# Swapping side chains on a nanobody against a Micrococcales N-acetyltransferase

The surface covered by this nanobody ran across a helical stretch of the target, over neighboring loops and onto a strand. It offered small alanines and aromatic rings, with polar and charged side chains among them. The target was an N-acetyltransferase from Micrococcales, or possibly one domain of it. Every structure and outcome here was computed, so the effects are plausible predictions that no experiment has checked.

Target sequence: MTTADASVRSATADDATTVGQVQALVWQQAYDGVVPPQVHAAFDPRAFAAAWADSLRTPPEGVHRLLVACAGEQVVGFVAIGPSQDPDAGQTTGEVTALGVHPGHRRQGHGSRLVNAAVDILREAGAEHVATWSLVEHEALRGFLTGAGLVPDGAYRDRVISPDGDTAREVRLVAALTDETP

Starting nanobody: QVQLQESGGGLVQAGGSLRLSCAASGHTSRILVIGWFRQAPGKEREFVGAITWFTGSTSYADSVKDRFTISRDNAKNTVYLEMNNLKPEDTAVYYCAAFLLPVPLRPGGQPDLYWGQGTQVTVSS

Co-folded model of the target and the binder:
Amino acid sequence: MTTADASVRSATADDATTVGQVQALVWQQAYDGVVPPQVHAAFDPRAFAAAWADSLRTPPEGVHRLLVACAGEQVVGFVAIGPSQDPDAGQTTGEVTALGVHPGHRRQGHGSRLVNAAVDILREAGAEHVATWSLVEHEALRGFLTGAGLVPDGAYRDRVISPDGDTAREVRLVAALTDETP
Amino acid sequence: QVQLQESGGGLVQAGGSLRLSCAASGHTSRILVIGWFRQAPGKEREFVGAITWFTGSTSYADSVKDRFTISRDNAKNTVYLEMNNLKPEDTAVYYCAAFLLPVPLRPGGQPDLYWGQGTQVTVSS
Repeated sequence: MTTADASVRSATADDATTVGQVQALVWQQAYDGVVPPQVHAAFDPRAFAAAWADSLRTPPEGVHRLLVACAGEQVVGFVAIGPSQDPDAGQTTGEVTALGVHPGHRRQGHGSRLVNAAVDILREAGAEHVATWSLVEHEALRGFLTGAGLVPDGAYRDRVISPDGDTAREVRLVAALTDETP
Repeated sequence: QVQLQESGGGLVQAGGSLRLSCAASGHTSRILVIGWFRQAPGKEREFVGAITWFTGSTSYADSVKDRFTISRDNAKNTVYLEMNNLKPEDTAVYYCAAFLLPVPLRPGGQPDLYWGQGTQVTVSS
């Protein structure tokens, strides 16, 4: 396999298992020490795979996509997009709702290819902005997103992360999608 | 959208047993954890135990360990709390809660945590 074998494509239902495996690895690392043990124990590939399989068979209305990054034929990353549901967002704001790259395949351009493909789809669908939410303490992700052109806009939220109602703070990063003029 | 309905509460004498049910409906494929909680009059709600939806891994508060058992009936989307050797201090309203996956392909803005209405358990001496 060479670096020329890297690609991004739309997910199909057959990808749900592998996306679930990647997501479990990513979430287990990202939420270690953040969520309680009973929640962390539930980050299982089968749980994520079942949820993706359901969503891919019965997608909601609007521009919703799951894309996968491939190293050759191996799925090593994913990005999910849809319309923003933030109360302060206009109808032309898209959102990156999930993004993950297999820890063993990072720093090989997969994240950038995923974000670029996500932005292209949102722009073609008429979105004027893209937004995403990141944990306050997740500096590496924020650095990557800033390098991709998304910057904090000052919004924050406290996301529920346990059945007890514990929360973790997220900040929103946004970019204007290019070539849009009034 | 997940809805939860508890049932099976009632009056029982100390040393007795009860089984509570938590029936889940709606988008149950998003459920990550079902937890049981209780709230006695004048006290804060406290954790009782939890079960992971797909793997069935359980955890319990120390005060109920070895007396309470959580299980799931896969066919019925129902979680059970089996309570044995009940004590007067177990008297409370019992709630189930579903903690959901934050992201499949769904509109944002939905709660990650859904509660049932609660069911009363009263243990008399």

Residues are numbered sequentially along each chain, without an antibody numbering scheme. In the starting model, the binder's CDR1 and CDR2 loops lay against the helical stretch, while its long CDR3 reached from the target's Trp52 and Pro60 to Arg159 and Pro163. Each mutant was built on the best design so far, the current lead, and compared with it.

## 1. p.Leu32Tyr

Leu32, in the binder's CDR1, rested against the target's Ala42 and Phe43. Set against the current lead, the tyrosine mutant was predicted to bind far more weakly.

The model could not place it reliably, so its contacts were unknown. This nonpolar patch may have fitted leucine's branched shape closely, leaving little room for a long, rigid ring. The starting design remained the lead.

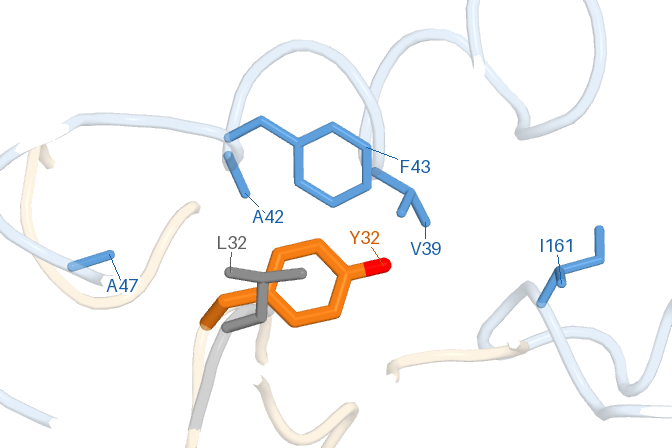
Close-up of p.Leu32Tyr laid onto the earlier pose near target Ala42 and Phe43, with the old side chain gray, the new one orange and target residues blue. Throughout, dashed lines are the polar contacts of just the one model drawn; only those that persist from model to model count as bonds in the text.

## 2. p.Leu105Glu

The binder's Leu105, in CDR3, touched the target's Trp52 and Ser55, and its backbone hydrogen-bonded to that serine. With glutamate there, binding was expected to decrease relative to the current lead.

No dependable pose emerged. A likely reason was the cost of pulling a carboxylate out of water to sit beside a tryptophan ring. Leucine stayed.

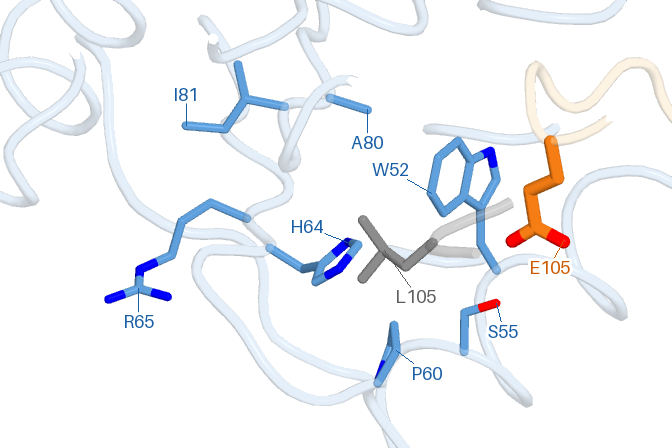
Close-up of p.Leu105Glu laid onto the earlier pose, with target Trp52, Ser55, Pro60 and His64.

## 3. p.Thr55Tyr

Thr55, in the binder's CDR2, lay against the target's Asp44. The model's output for the tyrosine swap was impaired binding.

The mutant's position on the target was uncertain. A large ring may have been hard to accommodate where a compact threonine had sat, though no contacts confirmed this. The swap was dropped.

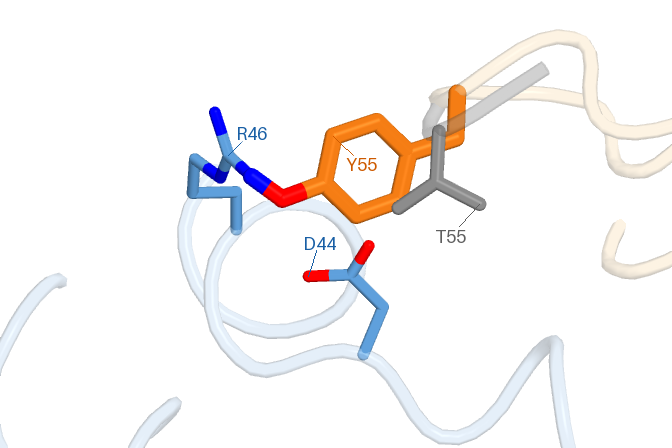
Close-up of p.Thr55Tyr with target Asp44 and Arg46.

## 4. p.Leu113Val

The binder's Leu113, late in CDR3, made a nonpolar contact with the target's Val160. Assessed against the target, the valine mutant showed a predicted loss in affinity.

It too lacked a trustworthy pose. Valine is hydrophobic like leucine but one carbon shorter, so it may have fallen short of its partner. The current lead was unchanged.

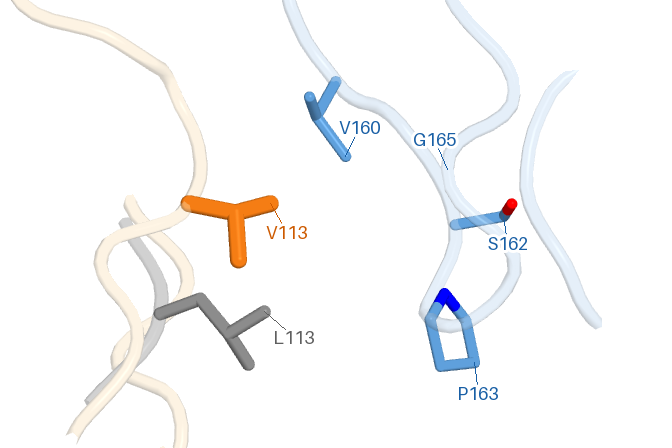
Close-up of p.Leu113Val with target Val160, Ser162 and Pro163.

## 5. p.Phe54Leu

Phe54, in the binder's CDR2, covered the target's Ala47 and Ala50. Compared with the current lead, the leucine mutant was predicted to bind more weakly.

The model did not settle on an arrangement. Alanines leave a helix face fairly flat, and a broad ring probably covered it better than a branched chain could. Phenylalanine was retained.

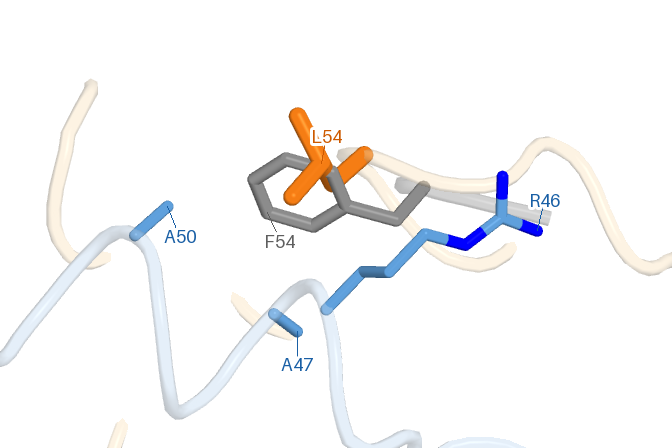
Close-up of p.Phe54Leu with target Arg46, Ala47 and Ala50.

## 6. p.Val103Asn

The binder's Val103, in CDR3, only grazed the target's Gln23 and Trp52. Once asparagine replaced it, binding was expected to increase.

Asn103 hydrogen-bonded to the target's Ser55. Nearby, the binder's Leu105 gained contact with target Pro60 and a backbone hydrogen bond to target His64, while the binder's Pro107 met target Thr97. Replacing an underused hydrophobic group with a polar one may have let the whole loop seat better. This mutant became the current lead.

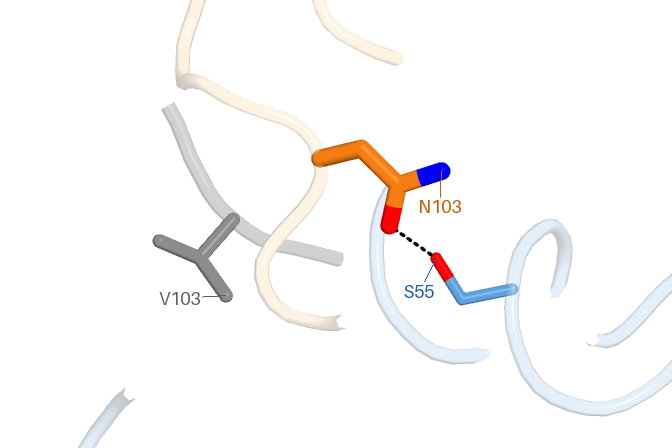
Close-up of p.Val103Asn with target Ser55, the old binder laid onto the new pose.

## 7. p.Arg106Tyr

Arg106, in the binder's CDR3, leaned on the target's Pro60. For the tyrosine swap, the model returned impaired binding.

Tyr106 still touched that proline, so the contacts did not explain the decline. Arginine's charge or flexibility may have mattered, and it was kept.

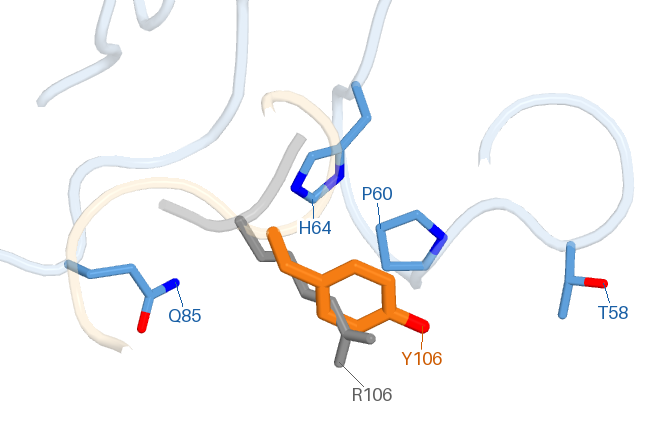
Close-up of p.Arg106Tyr with target Thr58, Pro60, His64 and Gln85.

## 8. p.Phe54Ser and p.Thr55Asp

In the current lead, the binder's Phe54 lay across the target's Arg46, Ala47 and Ala50, and the binder's Thr55 touched target Asp44. Swapping both brought a large predicted loss in affinity.

No reliable complex was obtained. Serine gave up the ring's covering surface, while aspartate may have been repelled by the target's Asp44. Their shares of the loss could not be separated, and neither was carried forward.

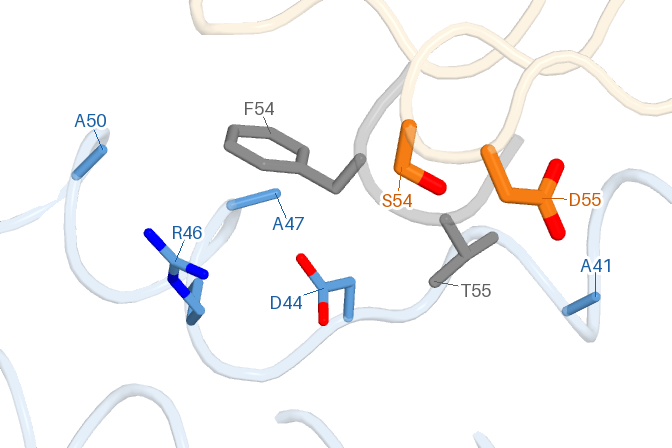
Close-up of p.Phe54Ser and p.Thr55Asp with target Asp44, Arg46, Ala47 and Ala50.

## 9. p.Leu32Gln

The binder's Leu32 still sat against the target's Ala42 and Phe43. Next to the current lead, the glutamine mutant was predicted to bind far more weakly.

Its placement was unresolved. Glutamine is near leucine in size, but its amide would have found little to hydrogen-bond with on these side chains. Together with the tyrosine result, this suggested that both shape and hydrophobicity mattered. Leucine remained.

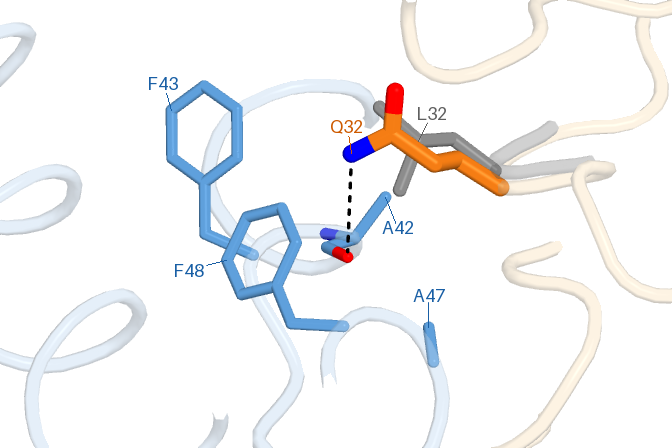
Close-up of p.Leu32Gln with target Ala42, Phe43, Ala47 and Phe48.

## 10. p.Thr52Arg and p.Leu105Tyr

The binder's Thr52, in CDR2, touched the target's Ala41 and Ala42. The binder's Leu105 contacted target Trp52, Ser55, Pro60 and His64, with a backbone hydrogen bond to the histidine. With both swaps made, binding was expected to increase over the current lead.

The binder's Arg52 kept the alanine contacts and reached target Gln38, hydrogen-bonding to its backbone. Tyr105 retained leucine's neighbors, though not the hydrogen bond, and extended to target Arg65 and Ala80. Elsewhere, the binder's Leu101, Pro104 and Arg106 picked up target Ala47, Ser55 and Gln85, respectively.

Both longer side chains plausibly reached surface that had gone unused, but neither could be credited alone. The pair was carried forward in the new lead.

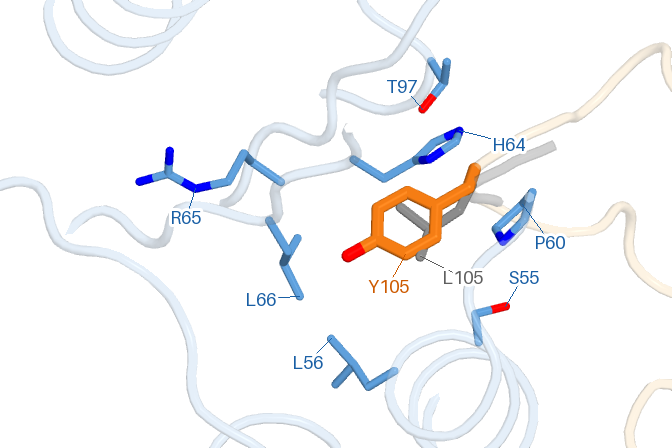
Close-up of p.Leu105Tyr with target Ser55, Pro60, His64, Arg65 and Leu66.

## 11. p.Asn103His

The binder's Asn103 had been hydrogen-bonding to the target's Ser55. The model's verdict on histidine was improved binding.

His103 gave up that bond and rested against target Pro60, while the binder's Thr55 lost touch with target Asp44. The serine bond was evidently dispensable. Histidine may have suited the site by staying polar while offering the proline a flat ring. This mutant took over as the current lead.

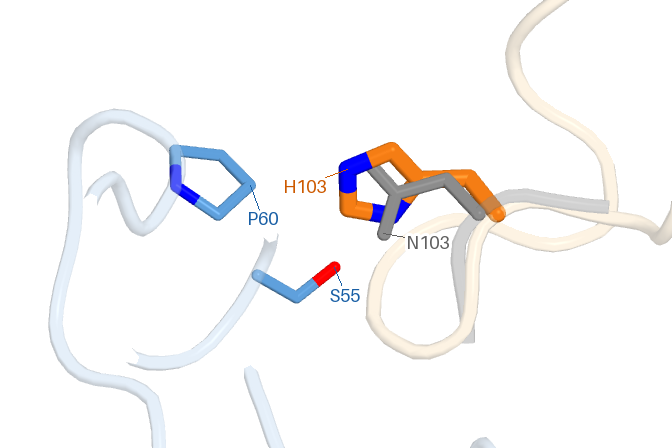
Close-up of p.Asn103His with target Ser55 and Pro60.

## 12. p.Gly109Asn

Gly109, in the binder's CDR3, had no lasting contact with the target. The asparagine mutant showed essentially no change in predicted affinity.

Asn109 touched the target's Gln85, and the binder's Thr55 regained target Asp44. Such peripheral contacts may have repaid little more than the cost of displacing water and restraining the loop. The current lead kept its glycine.

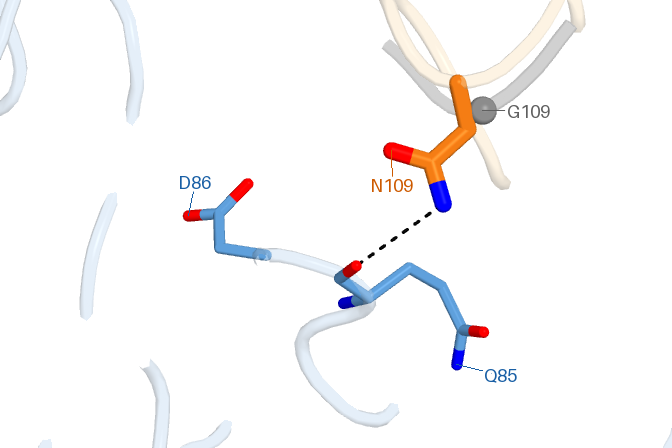
Close-up of p.Gly109Asn with target Gln85 and Asp86.

## 13. p.Leu32Phe and p.Tyr105Leu

The binder's Leu32 adjoined the target's Ala42 and Phe43. Its Tyr105 lay among target Trp52, Ser55, Pro60, His64, Arg65 and Ala80, and by now hydrogen-bonded to the backbone of target Leu66. Against the current lead, the double mutant was predicted to bind far more weakly.

The model offered no credible pose. Phenylalanine may have crowded the patch under CDR1, and leucine lacked tyrosine's reach and hydroxyl, but this mutant could not apportion the loss. Both swaps were discarded.

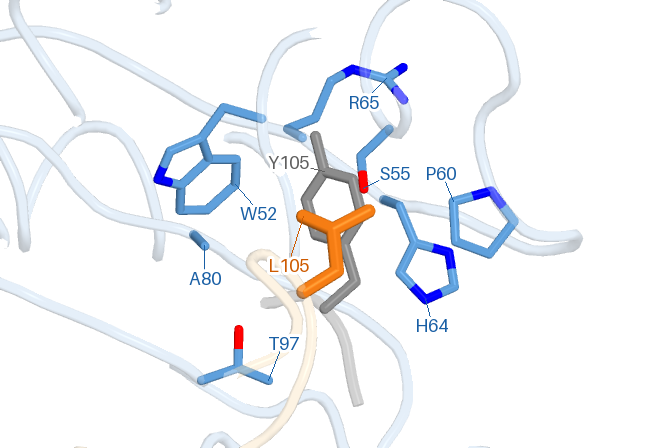
Close-up of p.Tyr105Leu with target Trp52, Ser55, Pro60, His64, Arg65 and Ala80.

## 14. p.Leu32Phe

Here the binder's Leu32, beside target Ala42 and Phe43, was swapped alone. With phenylalanine in its place, binding was expected to decrease sharply.

Again the binder could not be positioned with confidence. This swap was enough for a large predicted loss, so the previous mutant said little about position 105. Because phenylalanine is nonpolar and lacks tyrosine's hydroxyl, the ring's bulk or shape was the likely problem. The current lead stood.

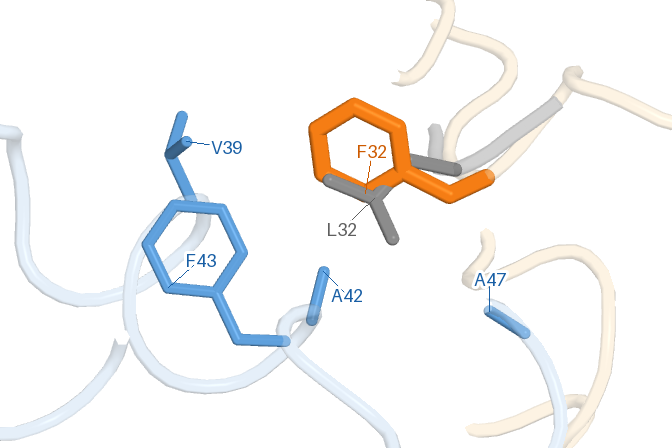
Close-up of p.Leu32Phe with target Val39, Ala42, Phe43 and Ala47.

## 15. p.Phe54Tyr and p.Gly109Asn

The binder's Phe54 spanned target Asp44, Arg46, Ala47 and Ala50, with a backbone hydrogen bond to Arg46, while its Gly109 had no steady partner. For the two swaps together, the model indicated essentially unaltered binding.

Tyr54 kept those interactions except the one with target Ala50. The binder's Asn109 again met target Gln85, and its Thr55 touched target Asp44. Since p.Gly109Asn alone had been about neutral, tyrosine probably served about as well as phenylalanine by preserving the ring. Neither swap was adopted.

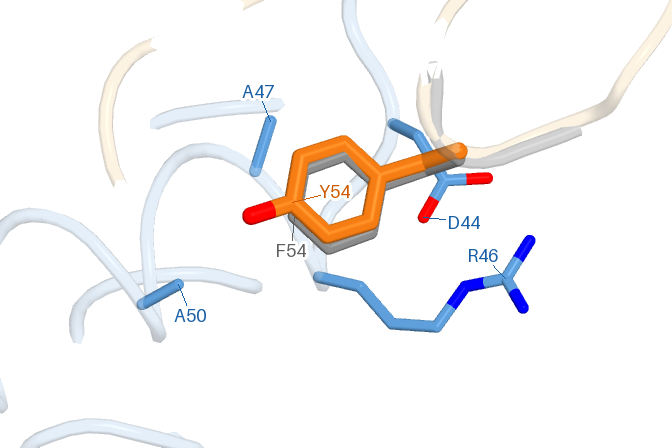
Close-up of p.Phe54Tyr with target Asp44, Arg46, Ala47 and Ala50.

## The resulting design

The best design overall was mutant 11, which differed from the start by p.Thr52Arg, p.Val103His and p.Leu105Tyr. It was predicted to bind far better than the starting nanobody, with a confidently modelled interface.

Final nanobody: QVQLQESGGGLVQAGGSLRLSCAASGHTSRILVIGWFRQAPGKEREFVGAIRWFTGSTSYADSVKDRFTISRDNAKNTVYLEMNNLKPEDTAVYYCAAFLLPHPYRPGGQPDLYWGQGTQVTVSS

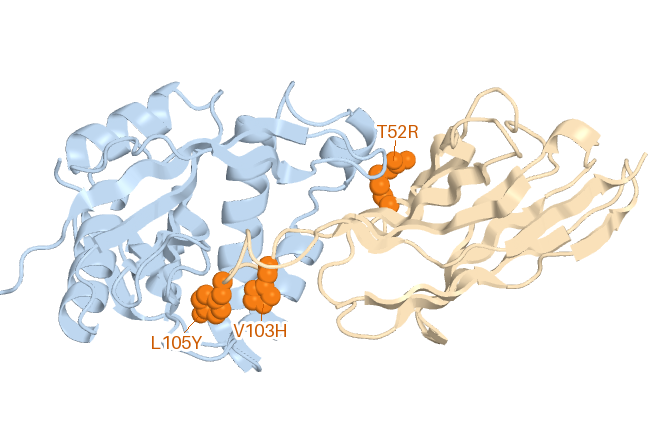
The whole final complex, with the target pale blue, the binder pale orange and the side chains that differ from the start as orange spheres.

## What this target wanted from a binder

Along the helical stretch, the predictions favored leucine at binder position 32 against target Ala42 and Phe43, and an aromatic ring at binder position 54 over target Arg46 and Ala47. Arginine at binder position 52, reaching the target's Gln38 backbone, was favored together with tyrosine at 105, which extended from target Trp52 to Leu66.

Beside the target's Pro60, they favored a polar residue at binder position 103, with histidine the best tried, and arginine over tyrosine at 106. Against target Val160, leucine was preferred to valine at binder position 113. The final model also relied on the binder's Phe37 and Phe99 near target Pro163, its Leu101 on target Phe48 and its Asp112 in a salt bridge with target Arg159, although none of these was varied.

On the binder, the predictions argued against aromatic rings or glutamine at 32, glutamate at 105, leucine at 54, tyrosine at 55, and serine at 54 paired with aspartate at 55. An added contact at 109 brought no expected benefit. Overall, they favored preserving the close nonpolar fits while extending the binder's reach around the target's Ser55, Pro60 and His64.